# Designing a minibinder against the basic helices of bS20

The target is the small ribosomal subunit protein bS20 from bacteria, which binds 16S ribosomal RNA. The binder is a 71-residue minibinder.

Target sequence: MPNLKSSKKRARQAIKRTAYNRYWRKTMKTYIKKARKAILAGNLEEARKLVYDAQRMIDKVASKGVIHKREAARRKSRIMGMLAKAEKSMAQTQE
Starting binder sequence: PPYSDEEVRAAARKVLALAEETDDLVDIQDEVDDATGADSDLMRQVQRYLEKEGSPAARRALKAISLLLGE

Predicted structure:
């Protein structure tokens, strides 16, 4: 026999889990966006601070089960690589 | 791992939808990361799909992906 109460409970839990995941993914994306903007603007001192903050947030969001560890590693590697490229370009500027 | 044509099209459509609404490359890059799980292999397949489009939004999306891949 189908259990209507059990189906409704699962639906409510799915809605809450979806909202929870959406909130933390959005929060993580905000941190990453701030870091990327600082990198592209060439403000490398600020960019280093914001990349550090973004890395911590990516790890926090992964620890909550919102994103897989593999996705977290990819996102951290990407933002660190962008910063490193910007720092290399700046270090090679003689003026 | 290999991605189906449907997965590539779905990711590309998400990126194009945002690129039609904005010219902010950072916003488009964020959508690319989200749509592809930051996976470079899927990004490259999305690139190939977008090269067929020819629209201004597709060009912005291609630029955003190129910057993400360090090209």
């Amino acid at each position: 026999m189908p259990n209507l109460k059990s189906s409704k409970k699962r639906a409510r839990q799915a809605i809450k889990r979806t909202a929870y995941n959406r909130y933390w993914r959005k929060t993580m994306k905000t941190y990453i966006k701030k870091a990327r903007k600082a990198i592209l603007a060439g403000n490398l001192e600020e960019a280093r601070k914001l990349v550090y903050d973004a890395q911590r947030m990516i790890d926090k969001v992964a620890s909550k089960g919102v994103i897989h560890k593999r996705e977290a590693a990819r996102r951290k590697s990407r933002i660190m690589g962008m910063l490193a490229k910007a720092e290399k370009s700046m270090a090679q500027t003689q003026e | 791992p290999p991605y189906s044509d449907e997965e590539v099209r779905a990711a590309a459509r998400k990126v194009l939808a945002l690129a039609e609404e904005t010219d902010d490359l950072v916003d488009i890059q964020d959508e690319v990361d989200d749509a592809t799980g930051a996976d470079s292999d899927l990004m490259r397949q999305v690139q190939r799909y977008l090269e067929k489009e020819g629209s201004p939004a597709a060009r912005r999306a291609l630029k955003a992906i190129s910057l993400l891949l360090g090209e």

The site is formed by helical residues from two stretches of the target, R25 to L40 and E71 to K85. It is crowded with positive charge: R25, K29, K33, R36, K37, R74, R75, R78 and K85. Only L40 and M82 offer purely nonpolar side chains, and E71 is the lone acid.

The starting binder answers with acids on its helix 2. D27 pairs with target K33, D33 with R36, and D34 with R25, K29 and R75. V26 lies against K33, R36 and K37. A loop and the start of helix 3 (A38, D39, S40, M43) cover R74 and R78, while L68 and G70 reach R78 and K85 near the binder's end.

Every structure and every change in binding described here is computed, not measured. Each mutant is built on the running best, the strongest design so far.

## 1. D39A/M43Q

D39A/M43Q: keep or toss, by predicted binding? Either; predicted binding is about the same, and the running best stays as it was.

D39, in the loop before helix 3, loses its salt bridge with target R74, though alanine still touches that residue. On helix 3, M43 rests against R78, and glutamine replaces that packing with a hydrogen bond. D33 also gains a salt bridge with R78. These gains may offset the lost charge pair.

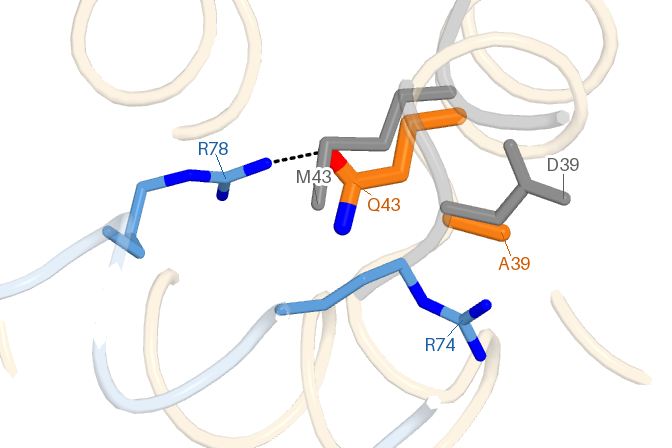
D39A/M43Q beside target residues R74 and R78, with the old side chains in gray, the new ones in orange and the target in blue. Throughout, dashed lines are the polar contacts of just the one model drawn; the description keeps to bonds found in a majority of the models.

## 2. A38K/M43I

How does A38K/M43I look for binding? Poor; predicted binding deteriorates badly, and neither edit is carried forward.

A38 is a small loop residue lying against target R74, with its backbone hydrogen-bonded to R78. M43 packs on R78 from helix 3. The model gives no trustworthy placement for the mutant, so its new contacts can't be read. A likely problem is charge: lysine at 38 would bring a positive group toward arginines. The part played by M43I stays unknown.

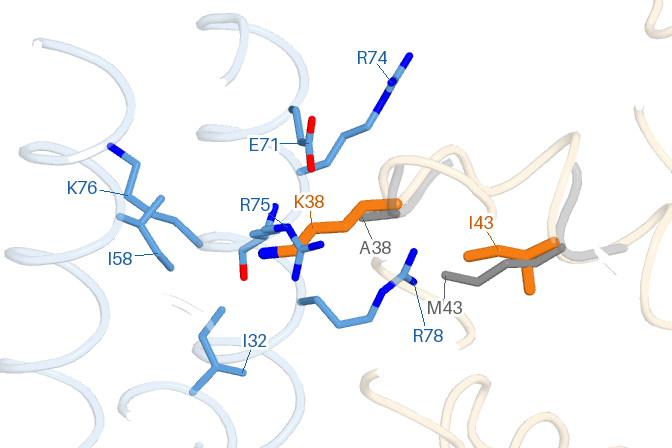
A38K/M43I laid onto the earlier design's pose, near target residues R74, R75 and R78.

## 3. Q29D/D30L

Is predicted binding to the target preserved in the Q29D/D30L variant? No, it's reduced, and the running best is unchanged.

Both residues sit on helix 2, where Q29 packs on target R36 and D30 on K29. The edits move the acid one position along and put a leucine in its old place. The mutant's pose is too uncertain to show what replaces the old contacts. Leucine can't offer K29 a charge, which may contribute, but the two edits aren't separated.

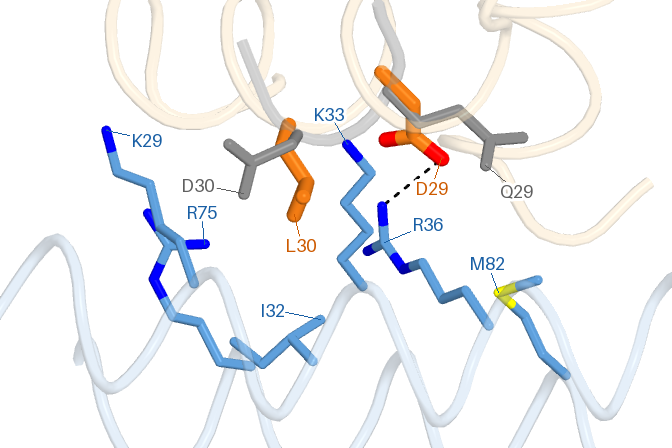
Q29D/D30L on helix 2, near target residues K29, R36 and M82.

## 4. V26E/D30Y

If you can, please tell me: with the V26E/D30Y variant, does the binder become less sticky toward the target? Yes, much less sticky by prediction, so both edits are dropped.

V26 lies against K33, R36 and K37 on the target, and D30 against K29. Glutamate at 26 might seem a natural partner for three basic residues, yet the model can't place this mutant reliably. Perhaps the nonpolar surface of valine matters here, but tyrosine at 30 could equally be at fault.

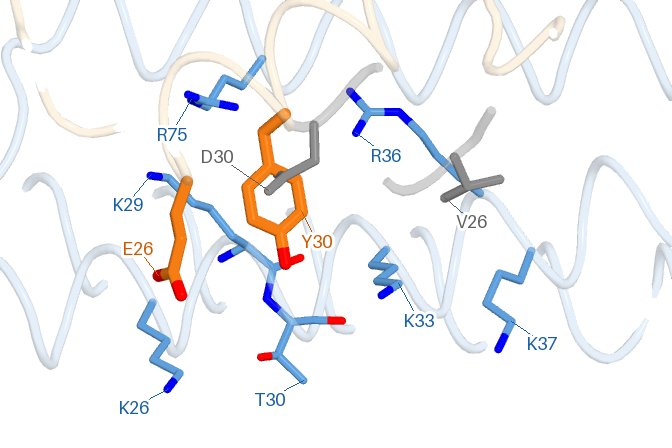
V26E/D30Y on helix 2, near target residues K29, K33, R36 and K37.

## 5. G37K/E71Q

G37K/E71Q: keep or toss, by predicted binding? Keep; predicted binding improves, and both edits join the running best.

G37 is in the loop after helix 2, at the fringe of target E71 and R74. E71 of the binder is its last residue, close to target K85. Both new side chains make only the same faint contacts as before, and D34 now sits near the target's E71, an unfavorable pairing of like charges. The contacts don't explain the gain, and neither edit is isolated.

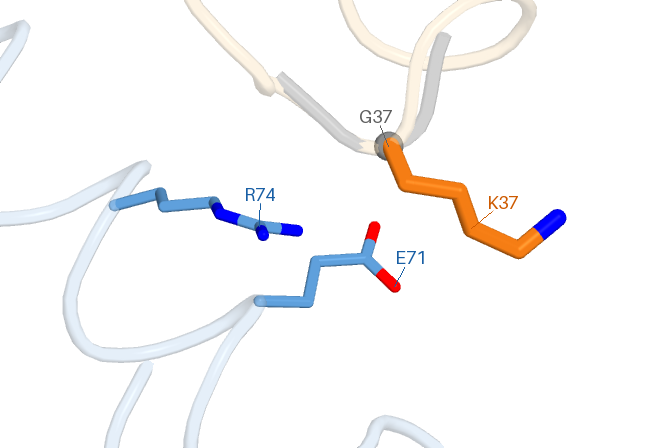
G37K in the binder's loop, near target residues E71 and R74.

## 6. D24E/A38W

How does D24E/A38W look for binding? Unremarkable, with predicted binding about unchanged; the running best stands.

D24, in the loop before helix 2, only grazes target K37, and glutamate loses even that. At 38, tryptophan gives up the packing on R74 but keeps the hydrogen bond to R78, which comes from the backbone and so doesn't depend on the side chain. Nearby, D30 shifts from K29 to K33, and D33 adds a salt bridge with R78. These exchanges may roughly cancel.

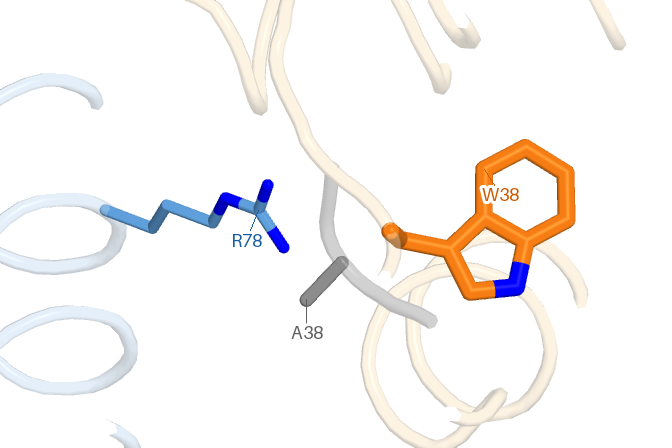
A38W near target residue R78, with the old binder laid onto the new pose.

## 7. D30E/D33E

Is predicted binding to the target preserved in the D30E/D33E variant? No, it's reduced, and both aspartates stay.

In the running best, D30 forms a salt bridge with target K29, and D33 pairs with R36 and R75. Glutamate keeps the negative charge but is one carbon longer. The model doesn't settle on a dependable pose, so the fate of those bridges is unclear. The result hints that charge alone isn't enough and that side-chain length may matter too.

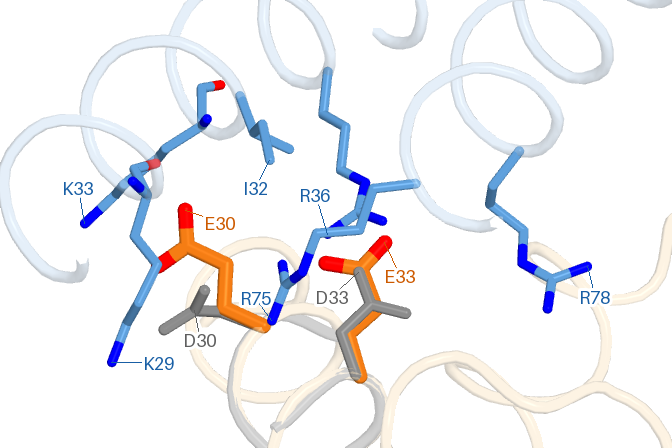
D30E/D33E laid onto the earlier design's pose, near target residues K29, R36 and R75.

## 8. Q29M/K63R

If you can, please tell me: with the Q29M/K63R variant, does the binder become less sticky toward the target? No, it becomes much stickier by prediction, and both edits are carried forward.

Q29 packs on target R36. Methionine keeps that contact and adds M82, one of the site's few nonpolar side chains, so a greasy match is a plausible reason for the gain. K63, on helix 4, has no steady contact with the target before or after becoming arginine. Its share can't be ruled out, since the edits came together.

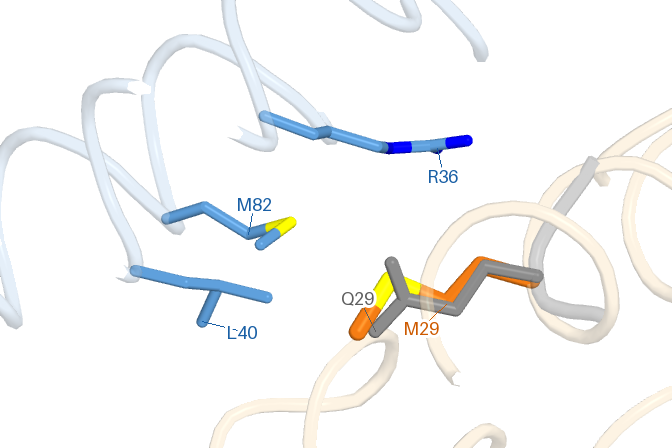
Q29M on helix 2, near target residues R36, L40 and M82.

## 9. L67I

L67I: keep or toss, by predicted binding? Either; predicted binding is about the same, and the running best keeps its leucine.

L67 sits on helix 4 and lightly touches target L40 and M82. Isoleucine, equally nonpolar and the same size, keeps only the touch on M82. M29 also loses its packing on M82 in this model, without a clear predicted cost.

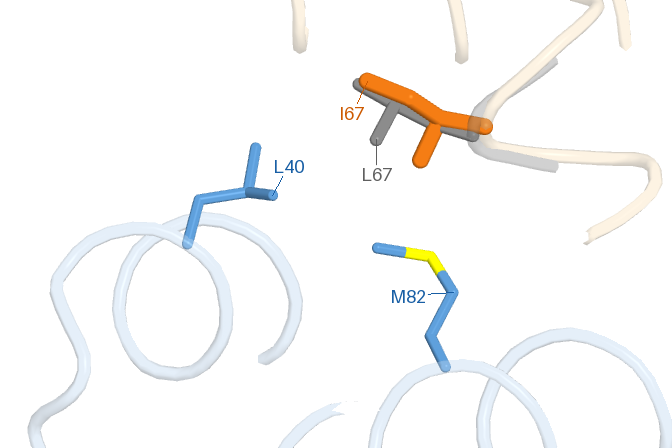
L67I on helix 4, near target residues L40 and M82.

## 10. Y3F/M29Q

How does Y3F/M29Q look for binding? Poor; predicted binding deteriorates sharply, and the running best keeps Y3 and M29.

M29Q undoes an earlier edit. Glutamine only grazes R36 and M82, where methionine packed on both, which fits the idea that a nonpolar side chain suits this spot. The backbone hydrogen bond from binder Q71 to target K85 also disappears. Y3, in a loop near the start of the chain, has no steady target contact in either form, but its effect isn't isolated.

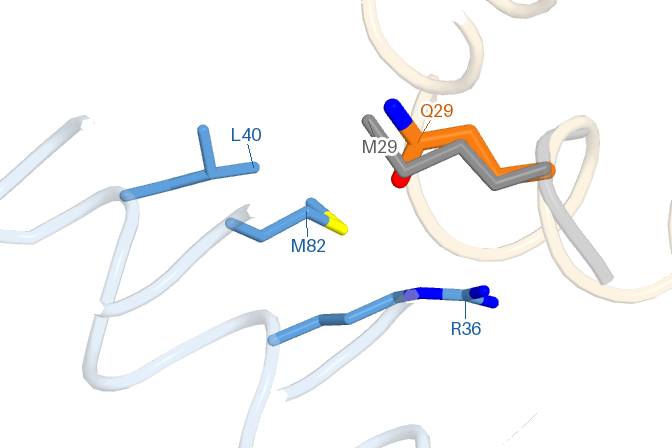
M29Q on helix 2, near target residues R36, L40 and M82.

## 11. L68V

Is predicted binding to the target preserved in the L68V variant? No, it's reduced, and leucine stays.

L68 packs on target R78 from helix 4, and valine still does. Valine is smaller, so it may cover the arginine less fully, but the listed contacts don't show a difference that would account for the drop.

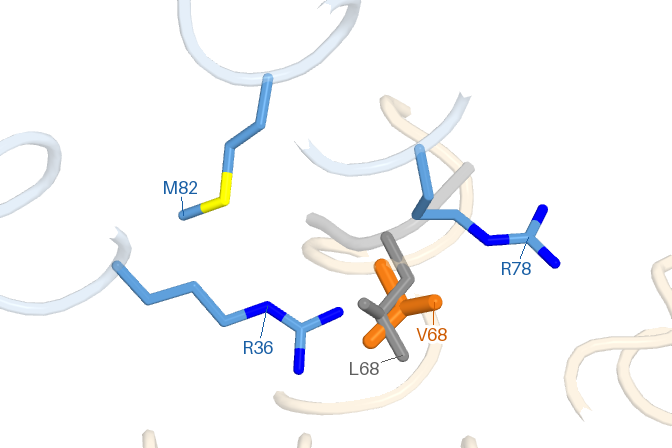
L68V on helix 4, near target residues R36, R78 and M82.

## 12. D30S

If you can, please tell me: with the D30S variant, does the binder become less sticky toward the target? No, it becomes stickier by prediction, and serine joins the running best.

This edit stands alone, so the predicted gain belongs to it. It is a surprising one: D30 packs on target K29 and forms a salt bridge with it, while S30 only brushes K29 and R36. The contacts point the other way and don't explain the improvement.

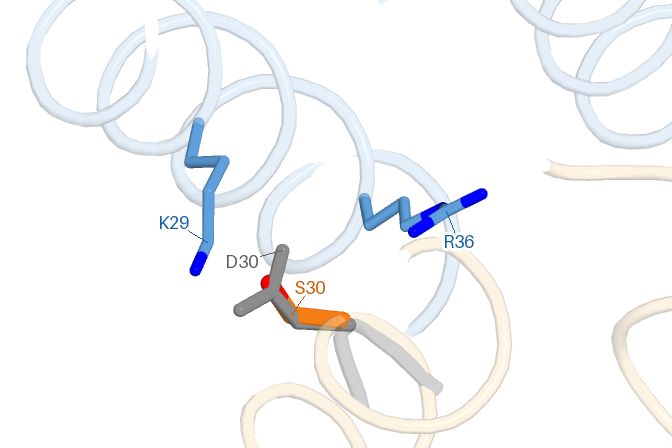
D30S on helix 2, near target residues K29 and R36.

## 13. D33K/L67I

D33K/L67I: keep or toss, by predicted binding? Toss; predicted binding worsens greatly, and neither edit is kept.

D33 pairs with target R36 and R75. Lysine reverses the charge and would likely repel both. L67 packs on L40, but L67I alone was about neutral before D30S arrived, so suspicion falls mainly on D33K. The mutant has no reliable pose to confirm it.

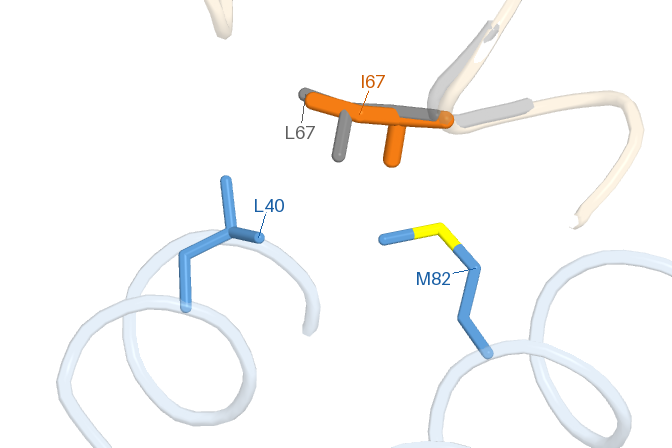
L67I laid onto the earlier design's pose, near target residues L40 and M82.

## 14. V26I/M29E

How does V26I/M29E look for binding? Poor; predicted binding deteriorates, and the running best is unchanged.

I26 keeps valine's contacts with K33, R36 and K37 and adds L40. E29 forms a salt bridge with R36 but gives up the packing on M82, a nonpolar residue to which a charge offers little. Elsewhere, D33 loses its bridge with R36, and Q71 its backbone hydrogen bond to K85. The new charge pair may simply not repay those losses.

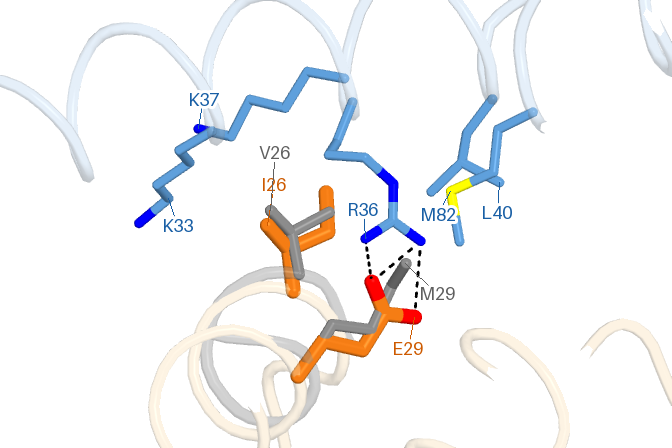
V26I/M29E on helix 2, near target residues K33, R36, K37, L40 and M82.

## 15. A38S/S40P

Is predicted binding to the target preserved in the A38S/S40P variant? No, it's strongly reduced, and both residues stay as they were.

A38 touches target R74 and holds R78 through its backbone. S40, at the beginning of helix 3, hydrogen-bonds to R78. Proline's side chain has no polar group to replace that bond, which may be part of the trouble. The pose is too unsure to say more, or to divide the blame.

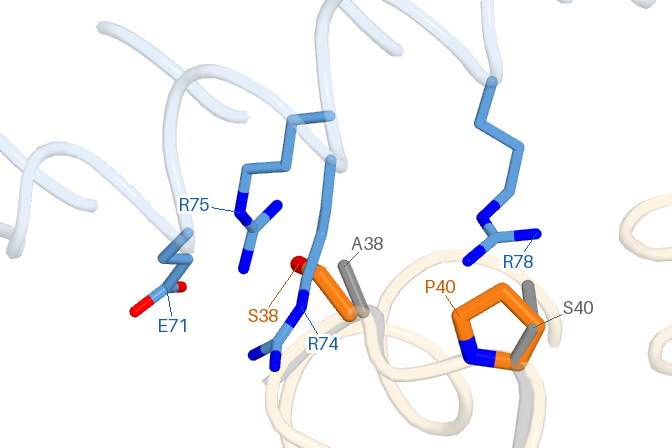
A38S/S40P laid onto the earlier design's pose, near target residues R74, R75 and R78.

## 16. V26A/A38Y

If you can, please tell me: with the V26A/A38Y variant, does the binder become less sticky toward the target? Yes, far less sticky by prediction, so neither edit is kept.

Y38 looks busy: it packs on target E71, R74 and R75, hydrogen-bonds to E71, and retains the backbone bond to R78. But A26, smaller than valine, no longer reaches R36, and D34 loses its salt bridge with R25. Those losses may outweigh tyrosine's new contacts, though the edits can't be untangled.

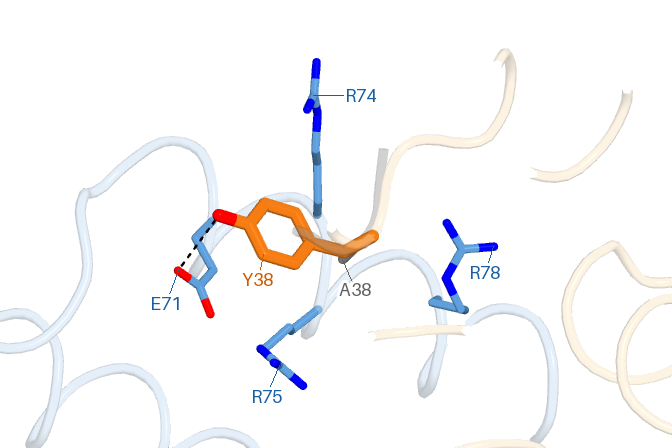
A38Y in the binder's loop, near target residues E71, R74, R75 and R78.

## 17. D27M

D27M: keep or toss, by predicted binding? Toss; predicted binding worsens greatly, and D27 stays.

D27 forms a salt bridge with target K33 from helix 2. Uncharged methionine can't, and the model moves the binder to a different pose, where M27 packs on Y31, D53, R56, M57 and K60. This is a single edit, so the predicted loss is its own. The acid may help hold the binder on its original site.

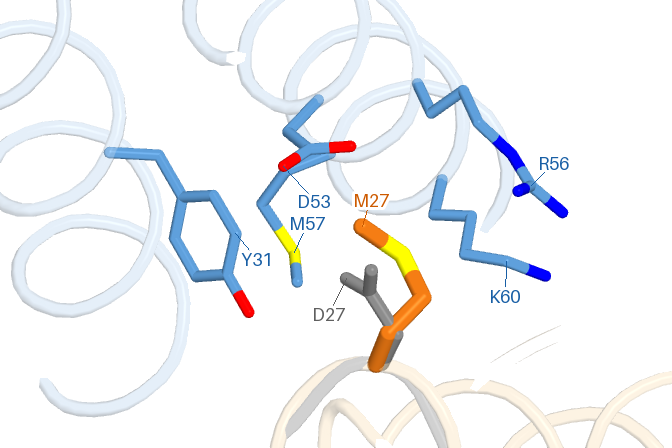
D27M near target residues Y31, D53, R56, M57 and K60, with the old binder laid onto the new pose.

## 18. D33E/D39Y

How does D33E/D39Y look for binding? Poor; predicted binding deteriorates, and both aspartates remain.

E33 keeps the salt bridges with target R36 and R75 and even adds R78. Y39 still packs on R74 but loses the salt bridge there, and A38 comes away from R74 too. Losing the charge at 39 could contribute, yet D39A, paired with M43Q, lost the same bridge at no clear predicted cost. The cause stays open.

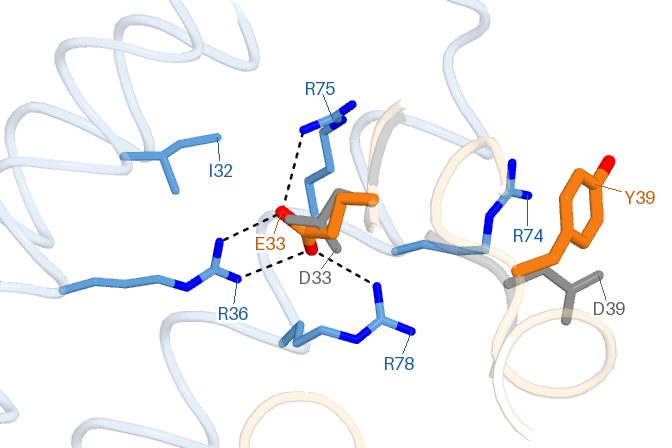
D33E/D39Y near target residues R36, R74, R75 and R78.

## 19. K37A/S30D

Is predicted binding to the target preserved in the K37A/S30D variant? No, it's reduced, and the running best holds.

S30D brings back the salt bridge with target K29, and predicted binding still falls, in keeping with the gain from D30S. A37 keeps the backbone hydrogen bond to R74, as a backbone contact can when the side chain is trimmed. Whether losing lysine's side chain also hurts isn't separated.

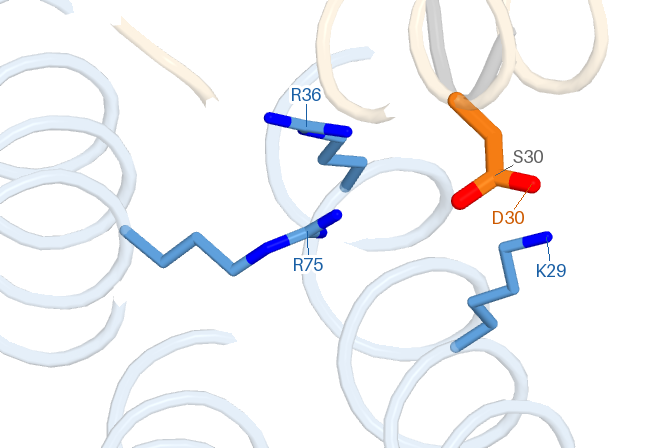
S30D on helix 2, near target residues K29, R36 and R75.

The best design overall is therefore the D30S mutant, which carries G37K, E71Q, Q29M, K63R and D30S. Its predicted binding is far better than the starting binder's.

Final binder sequence: PPYSDEEVRAAARKVLALAEETDDLVDIMSEVDDATKADSDLMRQVQRYLEKEGSPAARRALRAISLLLGQ

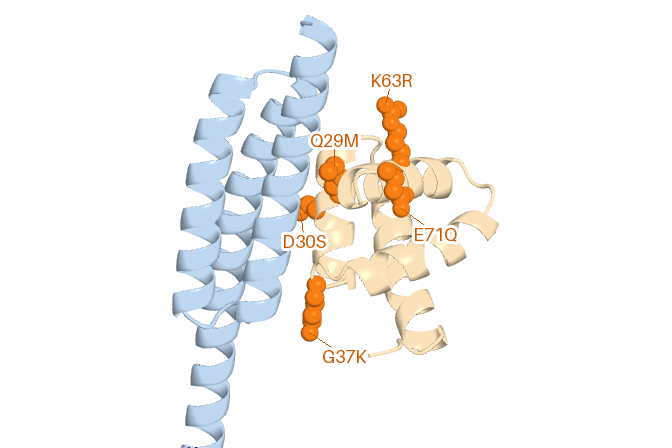
The whole final complex, with the target in pale blue, the binder in pale orange and the side chains changed from the start as orange spheres.

## What this target wants from a binder

The predictions favor acids on helix 2, placed selectively. D27, facing K33, has the clearest support, since replacing it alone is costly. D33, between R36 and R75, should stay an aspartate: lysine there goes with a large predicted loss, and glutamate with a loss both times, though always alongside another edit. D34 reaches R25, K29 and R75 and was never varied. More acid isn't always better, because serine beats aspartate at 30 despite a weaker contact with K29.

Between the charges, the site favors nonpolar side chains. Methionine at 29 suits R36 and M82 better than glutamine, in both directions of the swap, and the acids tried there fared poorly too, all with partner edits. Valine at 26 is the safe choice against K33, R36 and K37, as every mutant that changed it lost ground. Leucine is favored at 68, against R78, while 67 tolerates isoleucine.

Around R74 and R78, keep the loop modest. Alanine at 38 is safest: lysine, serine and tyrosine all appeared in mutants with large predicted losses, and tryptophan was merely neutral. S40 is worth keeping for its bond to R78. Positions 39 and 43 look more forgiving, since D39A/M43Q changed little, but D39Y and M43I came in losing pairs. Lysine at 37 and glutamine at 71 arrived with a gain that the contacts don't explain.

Above all, avoid adding positive charge opposite the arginines, and don't judge an edit by its contact count alone.